Editing a nanobody against a Bacteroidota SUI1 domain-containing protein

The starting design is a 122-residue nanobody modelled against a SUI1 domain-containing protein from Bacteroidota. All structures and effects on binding here are computed predictions, not measurements, and may be mistaken. Residues are numbered sequentially along each chain, without an antibody numbering scheme.

Target: MTKSKNKNQYDRGIVYSTNPEFQFNDSQNTEPQTLPPPQQNLRVLLDRKLKGGKKATLITGFIGSSADLAALAKQMKNLCAAGGSVTHGEILVQGDFRQKVMDFLLSKGYKVKLSGG

Starting nanobody: QVQLQESGGGSVQPGGSLTLSCAASGYGVNPYLLGWFRQAPGKENEGVAAIRVGSGTTTYADSVKGRFTISRDNAKDTVYLRMNSLKPEDTAIYYCASRRYNYDTRRWRTYWGQGTQVTVSS

In silico complex, binder last:
């Protein structure tokens, strides 16, 4: 019963092009390839929680495989000696470790910005 | 979850310039390939320009090479199309598109904006 040609809420129909970079289709099954650190553009910010007053450091903007994202998250938890998780493609570390995370990521060659909190 | 909003369209005389922008809102998915497409009256939707996130590699339709420039502001999740030396043939509705990977569902999705009109009239 579902609609065919379901690209998103605003289907543009057939895009005619022989150039692969214009092939914006949803059929690809492979995860993204992990960008090297100088091509990443990460952000580090204080996570604003709904309540409870607890602070968390959020690392966003990673482009790569789920395995490499999880590996980076593990490094951040070890660096901060803190709990954490990966949700929505973003890394969360419990506590305010913004500067420590920034220094580490910069030392590894990432482009990273400290965002407001 | 991701919404794209184009702006910057309008009417110009032949030879004029316009810059389109496309801002993304929503959370949880990073863009990997961004592009501009257009649909002129009575014609098929065609690719105009694309940029690959990371490498920054750009691609242009032959009809716009040398006149149009695609660029991206990573900090604002915004892609731009600077259009110079506009011709009546460039008249169309311009749409931005964003190919993104959702880590929660482990699926690729292409998101489209609603479009912005560009009119080049003599």
């Amino acid at each position: 019963m579902t609609k065919s040609k379901n690209k998103n809420q605003y289907d543009r129909g057939i895009v005619y092009s022989t150039n692969p970079e214009f092939q914006f289709n949803d059929s690809q099954n492979t995860e993204p390839q992990t960008l090297p650190p100088p091509q990443q553009n990460l952000r580090v910010l204080l996570d604003r929680k709904l309540k409870g007053g607890k602070k968390a450091t959020l690392i966003t903007g990673f482009i790569g495989s789920s395995a490499d994202l999880a590996a980076l998250a593990k490094q951040m938890k070890n660096l901060c000696a803190a709990g954490g998780s990966v949700t929505h493609g973003e890394i969360l570390v419990q506590g305010d470790f913004r500067q420590k995370v920034m220094d580490f990521l910069l030392s590894k060659g990432y482009k990273v910005k400290l965002s407001g909190g | 979850q991701v919404q794209l909003q184009e702006s910057g369209g309008g009417s110009v005389q032949p030879g004029g310039s316009l810059t389109l922008s496309c801002a993304a809102s929503g959370y949880g998915v990073n863009p990997y390939l961004l592009g501009w497409f257009r649909q002129a009256p009575g014609k098929e939707n065609e690719g105009v320009a694309a940029i690959r996130v990371g490498s920054g590699t750009t691609t242009y339709a032959d009809s716009v090479k040398g006149r149009f420039t695609i660029s991206r502001d990573n900090a604002k999740d915004t892609v731009y199309l600077r259009m110079n030396s506009l011709k009546p043939e460039d008249t169309a509705i311009y749409y931005c598109a964003s190919r993104r990977y959702n880590y929660d569902t482990r699926r690729w999705r292409t998101y489209w904006g609603q479009g912005t009109q560009v009119t080049v009239s003599s």

The nanobody's framework and binding loops (CDRs) lie against a long loop of the target. Binder Leu33, Phe37, Ala50, Ala97, Arg99 and Thr110 surround target Phe24. In CDR3, Tyr101 and Trp108 rest on target Pro32, while Tyr103 reaches target Gly64, Ser66, Leu69 and Gly89. In CDR1, Asn30 meets target Gly61 and Phe62. All edits are to the binder.

Round 1. N30D/Y103E/R109Y/T110I has a large negative predicted effect, and the model finds no reliable pose. Binder Asn30, Tyr103 and Thr110 each hydrogen-bond to the target in the starting design, whereas Arg109 only grazes it. Exchanging the Tyr103 ring for a charge, or removing the Thr110 hydroxyl beside target Asp26, could be costly, but the four edits cannot be separated.

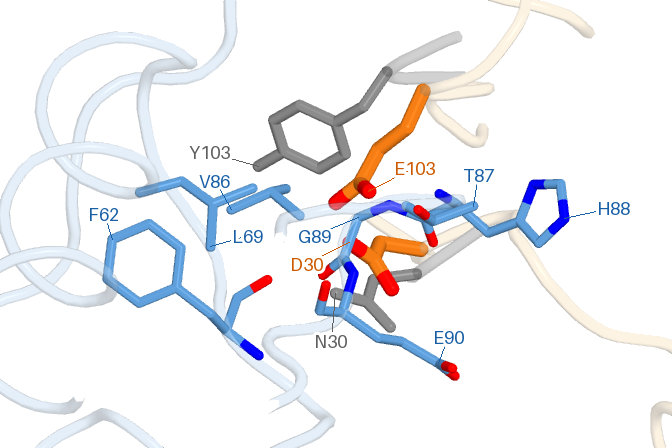
Y103E and N30D laid onto the earlier pose near target Phe62, Leu69 and His88, with old side chains gray, new ones orange and target residues blue. These views use one predicted model apiece and draw its polar contacts as dashes; the text goes by what most predictions agree on, which may be fewer bonds.

Round 2. R99L leaves the score about level and is not kept. In CDR3, leucine preserves the packing on target Phe24 but gives up arginine's hydrogen bonds to target Asn25 and Gln28. Binder Thr110 also loses a hydrogen bond, while Trp108 gains contact with target Asp26. Nonpolar packing seems to be enough at position 99.

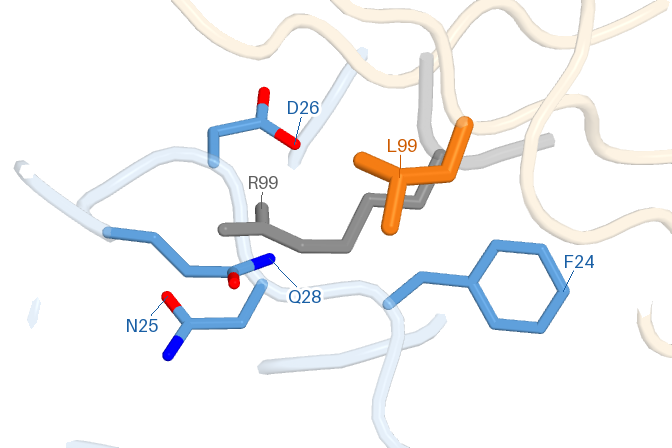
R99L beside target Phe24, Asn25, Asp26 and Gln28.

Round 3. Y101R makes the design far less likely to bind, by the model, with no dependable pose. The tyrosine it replaces hydrogen-bonds to target Glu31 and lies against both Glu31 and Pro32. Arginine might seem a natural partner for glutamate, but a flexible, charged chain probably cannot replace a ring resting on proline.

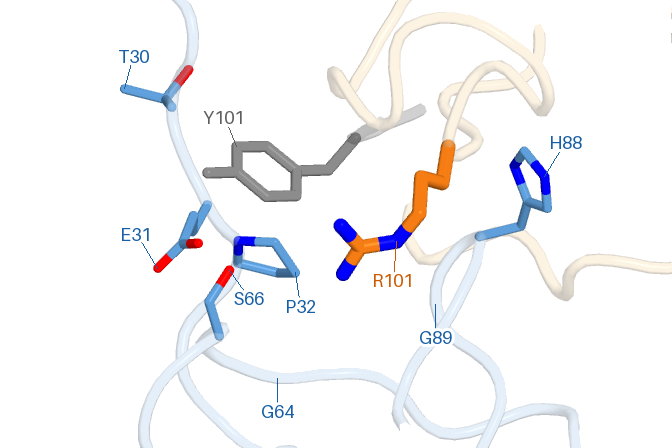
Y101R near target Thr30, Glu31 and Pro32.

Round 4. V29T/R99L/Y101F/D104E is superior by the score and becomes the best design so far. Binder Phe101 keeps the packing on target Glu31 and Pro32 without a hydroxyl, and Leu99 stays on target Phe24. Binder Glu104 retains one of aspartate's two hydrogen bonds to target His88, the one to its backbone, and Thr29 in CDR1 now brushes that histidine. These contacts do not explain the gain, and no single edit can be credited.

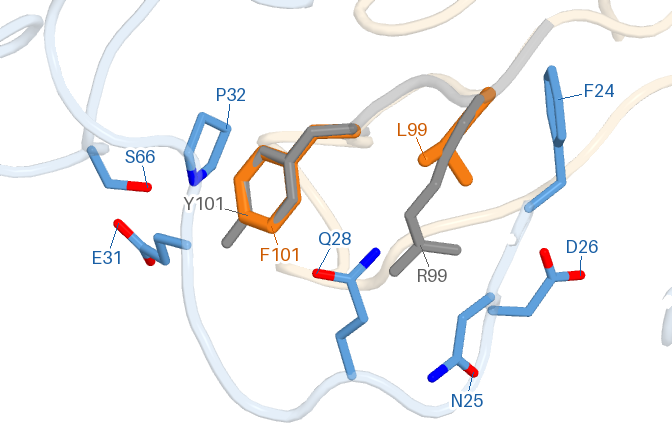
R99L and Y101F with target Phe24, Gln28, Glu31 and Pro32.

Round 5. The predicted effect of R106K is neutral, so arginine stays. Both side chains form a salt bridge from CDR3 to target Glu31, suggesting that the positive charge matters more than the group that carries it.

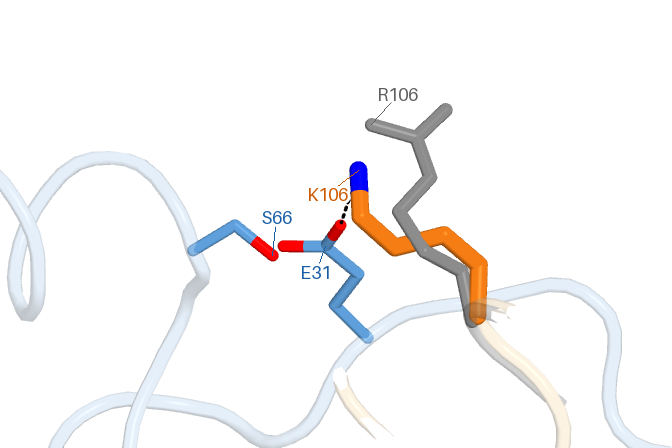
R106K beside target Glu31 and Ser66.

Round 6. With N30S/Y103F/W108N/T110V, the design is inferior by the score. Binder positions 30 and 103 lose hydrogen bonds to the backbone of target Phe62 and Gly64, respectively, and Val110 has no hydroxyl to offer target Asp26. Binder Asn108 gains a backbone hydrogen bond to target Ser27 but lacks tryptophan's broad packing on target Asp26, Gln28 and Pro32. Any of these losses could contribute.

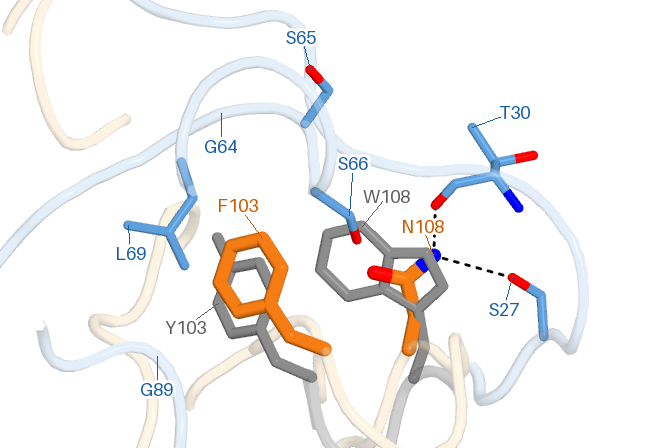
Y103F and W108N among target Ser27, Thr30, Gly64 and Leu69.

Round 7. F101K is strongly negative in its predicted effect and yields no trustworthy pose. Like arginine before it, lysine removes the ring that covers target Glu31 and Pro32. Tyrosine and phenylalanine both fit here, so the site appears to need an aromatic surface more than a charge complementary to Glu31.

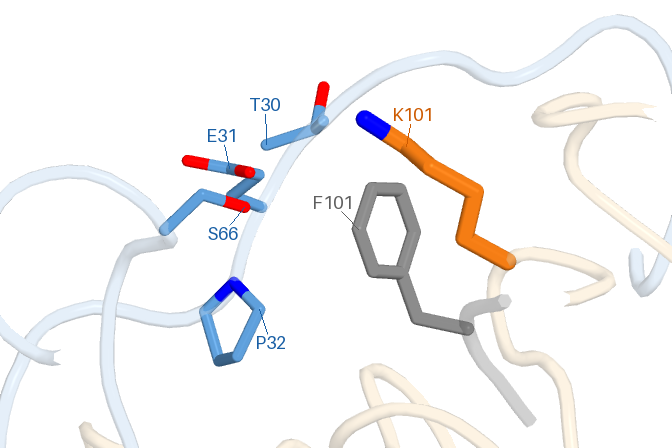
F101K near target Glu31 and Pro32.

Round 8. By the model, L34F/A50V/S55I/Y103K is much less likely to bind, and it cannot be placed with confidence. Three edits enlarge binder side chains, at positions 34, 50 and 55, near target Phe24, Phe22 and Gln39 respectively. The fourth trades the well-packed Tyr103 ring for a charged chain. Crowding and lost packing are both plausible causes.

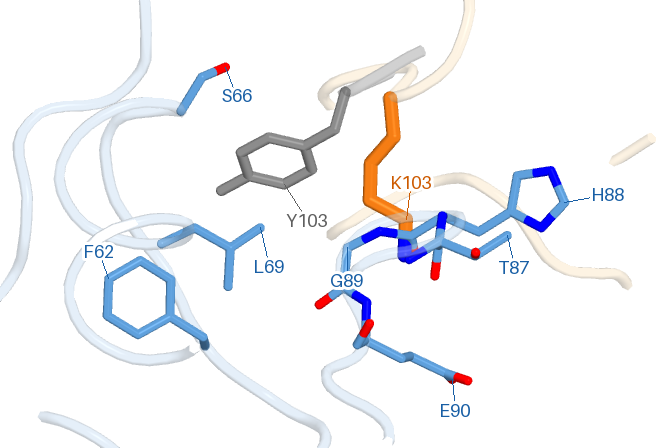
Y103K laid onto the earlier pose near target Ser66, Leu69 and Gly89.

Round 9. L33R/R52Y/A97S/Y103N proves far inferior by the score, and its pose is unresolved. Binder Leu33 and Ala97, both nonpolar neighbors of target Phe24, become charged and polar. Tyrosine cannot keep binder Arg52's salt bridge to target Glu21, and asparagine covers less surface than Tyr103. With so much disturbed, the cause remains open.

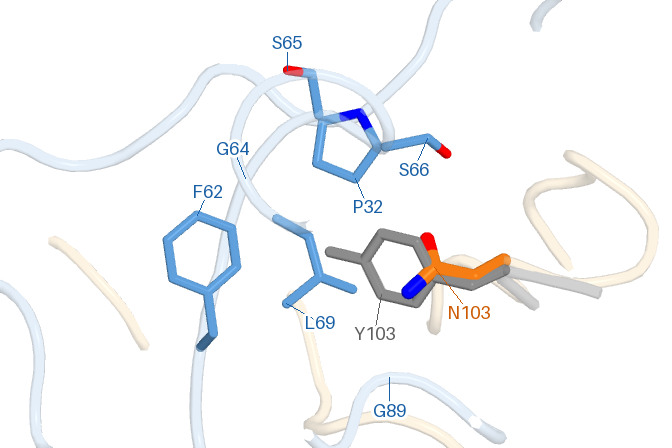
Y103N laid onto the earlier pose near target Gly64, Ser66 and Leu69.

Round 10. S55D has a negative predicted effect. Serine, in CDR2, only skims target Gln39, and aspartate makes no lasting contact. Elsewhere, binder Asn30 moves its hydrogen bond from the backbone of target Phe62 to that of Gly61. These small changes offer no clear explanation.

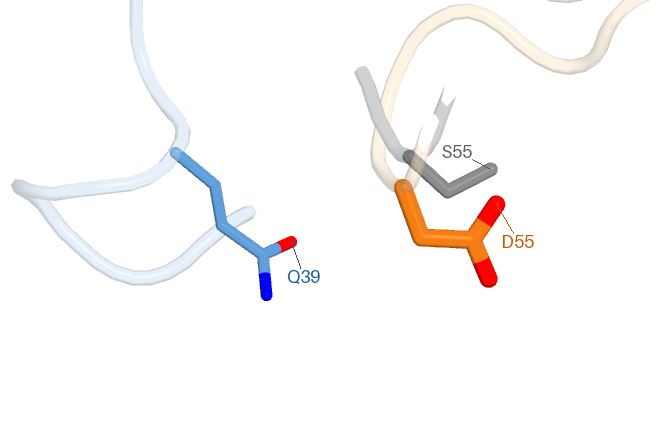
S55D near target Gln39.

Round 11. Y103F leaves the design less likely to bind, by the model. The ring still sits against target Gly64, Ser66, Leu69 and Gly89, but the hydrogen bond to the Gly64 backbone is gone. Because the edit removes only a hydroxyl, that bond is the likely difference. It may also account for part of the loss in round 6.

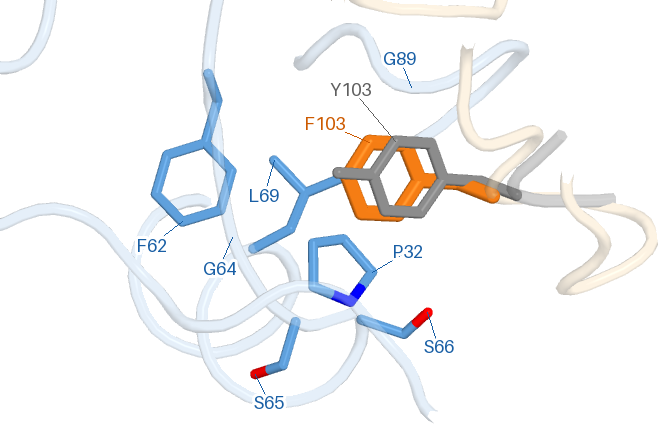
Y103F among target Gly64, Ser66, Leu69 and Gly89.

Round 12. For L34K/A97D/S98G/L99T, the predicted effect is negative. The pose shifts: binder Asp97 leaves target Phe24 for Ile14 and Tyr16, Thr99 keeps only a slight touch on Phe24, and Gly98 has no steady contact. Binder Lys34 now lies against Phe24, but Leu33 and Phe37 lose it. Making this pocket more polar probably loosens its hold on the ring, despite a new salt bridge from binder Asp77 to target Arg43.

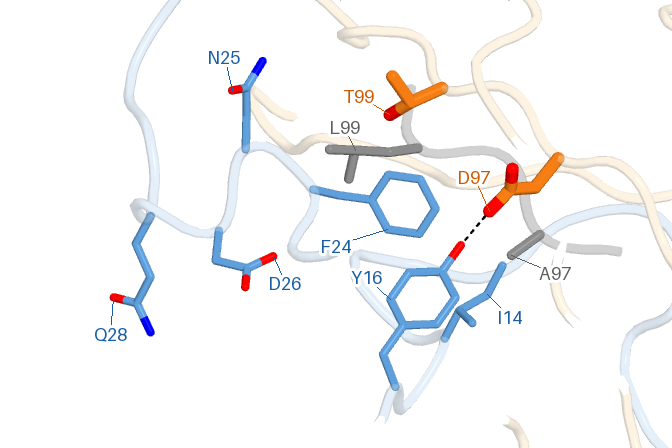
L99T and A97D with target Ile14, Tyr16 and Phe24.

Round 13. Y32I/L34E/S55D/R106K is more likely to bind, by the model, and is carried forward as the best design so far. In CDR1, Ile32 packs against target Ile63, which tyrosine was only grazing. Binder Glu34 and Asp55 make marginal contact, and Lys106 keeps the salt bridge to target Glu31. Binder Asn30 trades its bond to target Phe62 for bonds to Asn41 and Arg43, and the binder Gly28 backbone gains one to target Glu90. Since S55D alone was negative and R106K neutral, a reseated CDR1 is a plausible source of the gain, though neither of its edits is tested alone.

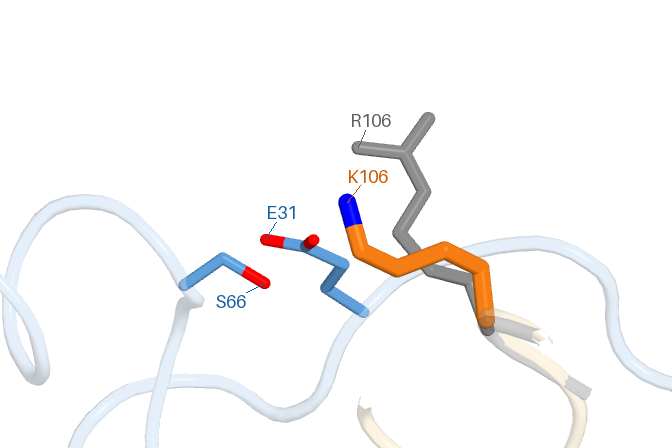
R106K with target Glu31 and Ser66.

Round 14. P31I/L33M/G35K/F101L is greatly inferior by the score, with no convincing pose. In CDR1, the edits remove a rigid proline near target Ile63, swap a leucine lying on target Phe24 for methionine, and put a long charged chain where glycine only just meets Phe24. In CDR3, position 101 again loses its ring. The outcome fits the earlier lessons but isolates none of them.

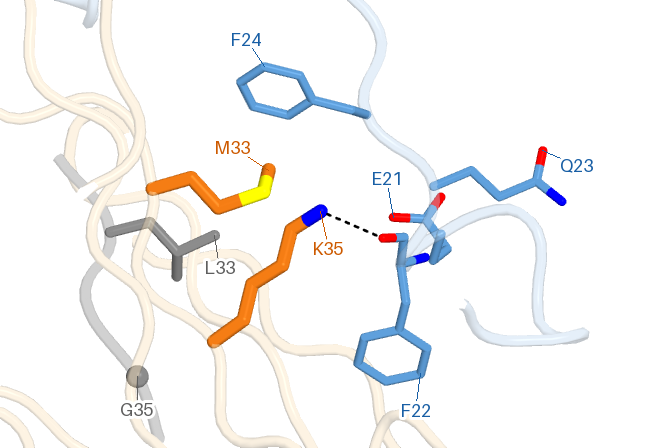
G35K and L33M beside target Phe22 and Phe24.

Round 15. G28E is less likely to bind, by the model. Binder Gly28 uses its backbone to hydrogen-bond to target Arg43, Gly61 and Glu90, whereas glutamate holds no stable contact. Having no side chain probably lets glycine bring CDR1 this close, and an added acid may also be repelled by target Glu90.

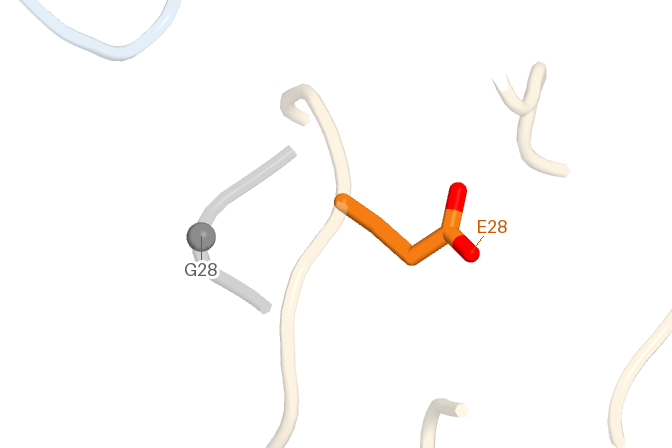
G28E with the old binder laid onto the new pose, and no target residue close enough to be drawn.

Round 16. K106E has a strongly negative predicted effect and leaves no credible pose. The edit replaces a salt bridge to target Glu31 with a pairing of like charges. Arginine and lysine serve about equally here, so charge reversal is the likely cause.

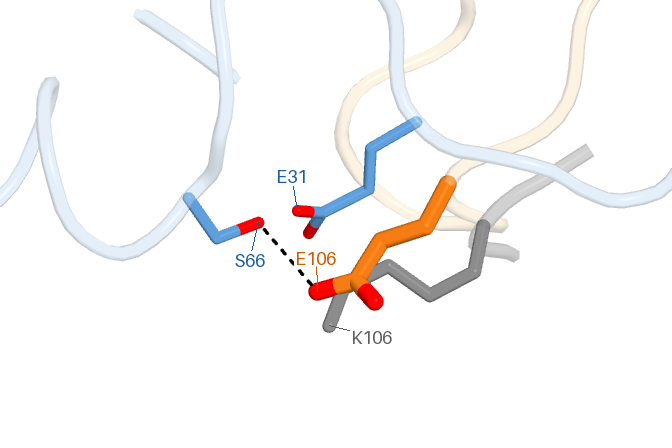
K106E near target Glu31 and Ser66.

Round 17. V53L is superior by the score and takes over as the best design so far. By this stage valine, in CDR2, only brushes target Asn41. Leucine, one carbon longer, reaches target Ile63 and joins binder Ile32 on that side chain. Binder Phe37 also gains contact with target Val15. Fuller nonpolar cover of Ile63 probably explains the improvement.

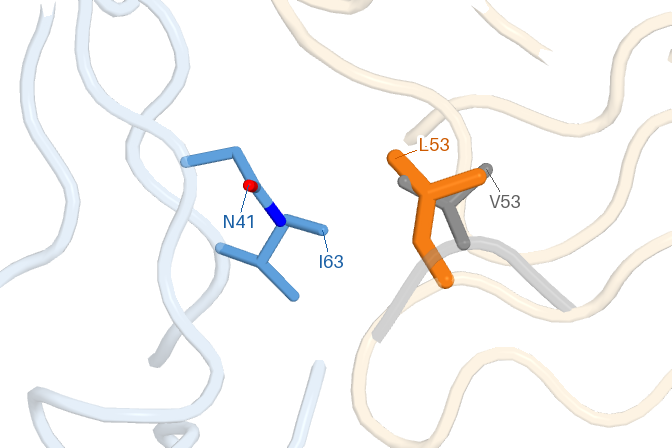
V53L with target Asn41 and Ile63.

Round 18. By the model, W108Y makes binding far less likely. Tyrosine keeps tryptophan's contacts with target Asp26, Gln28, Thr30 and Pro32, so the local picture does not explain the drop. The losses are in CDR1, where Tyr27 gives up its hydrogen bond to target His88, and Gly28 its bonds to target Arg43 and Gly61. The larger ring may help set how the whole nanobody sits.

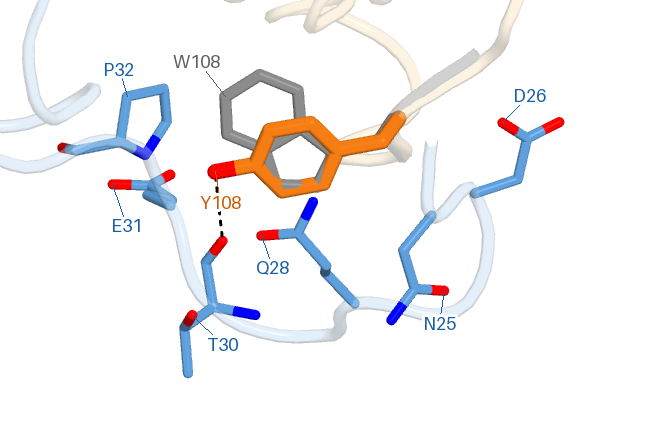
W108Y among target Asp26, Gln28, Thr30 and Pro32.

Round 19. G28T/G54T/L99P/R109I is far inferior by the score. Binder Thr28 loses glycine's three backbone hydrogen bonds, echoing round 15. Binder Pro99 keeps target Phe24 but not Asn25 or Asp26, and Leu53 comes off target Ile63. Binder Thr54 gains packing on target Leu35, while Ile109 remains peripheral. The losses appear to outweigh that gain, though no one edit can be blamed.

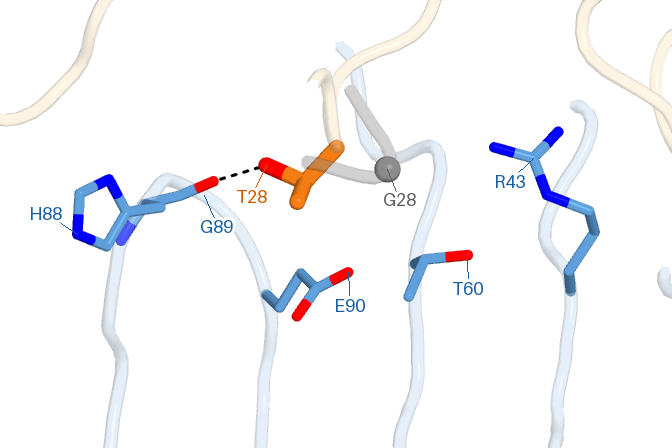
G28T near target Arg43, Thr60 and Glu90.

The best design overall is that of round 17, which carries V29T/Y32I/L34E/V53L/S55D/R99L/Y101F/D104E/R106K. It is far superior to the start by the score, and its interface is predicted with confidence.

Final nanobody: QVQLQESGGGSVQPGGSLTLSCAASGYGTNPILEGWFRQAPGKENEGVAAIRLGDGTTTYADSVKGRFTISRDNAKDTVYLRMNSLKPEDTAIYYCASLRFNYETKRWRTYWGQGTQVTVSS

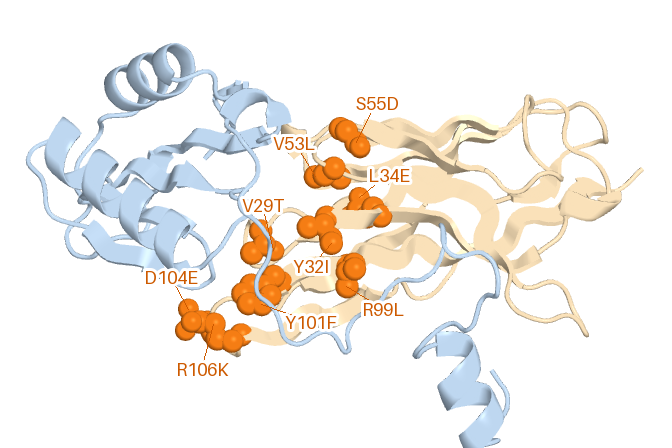
The whole final complex, with the target pale blue, the binder pale orange and side chains that differ from the start as orange spheres.

The predictions favor a binder that covers the target's nonpolar side chains closely. Target Phe24 suits a largely nonpolar pocket, formed here by binder Leu33, Phe37, Ala97 and Leu99 together with Thr110. Target Ile63 suits aliphatic partners: leucine at binder position 53 and, less certainly, isoleucine at 32. Around target Glu31 and Pro32, the model prefers an aromatic ring at binder position 101, tryptophan at 108, and lysine or arginine at 106. It also favors tyrosine at 103, whose hydroxyl reaches the target Gly64 backbone, and glycine at 28, which lets the binder backbone meet target Arg43, Gly61 and Glu90.

The predictions argue against a positive charge in place of the ring at binder position 101, an acid at 106, a side chain at 28, a smaller ring at 108 and loss of the hydroxyl at 103. They also discourage new polar or charged groups within the pocket for target Phe24, although that evidence comes only from combined edits.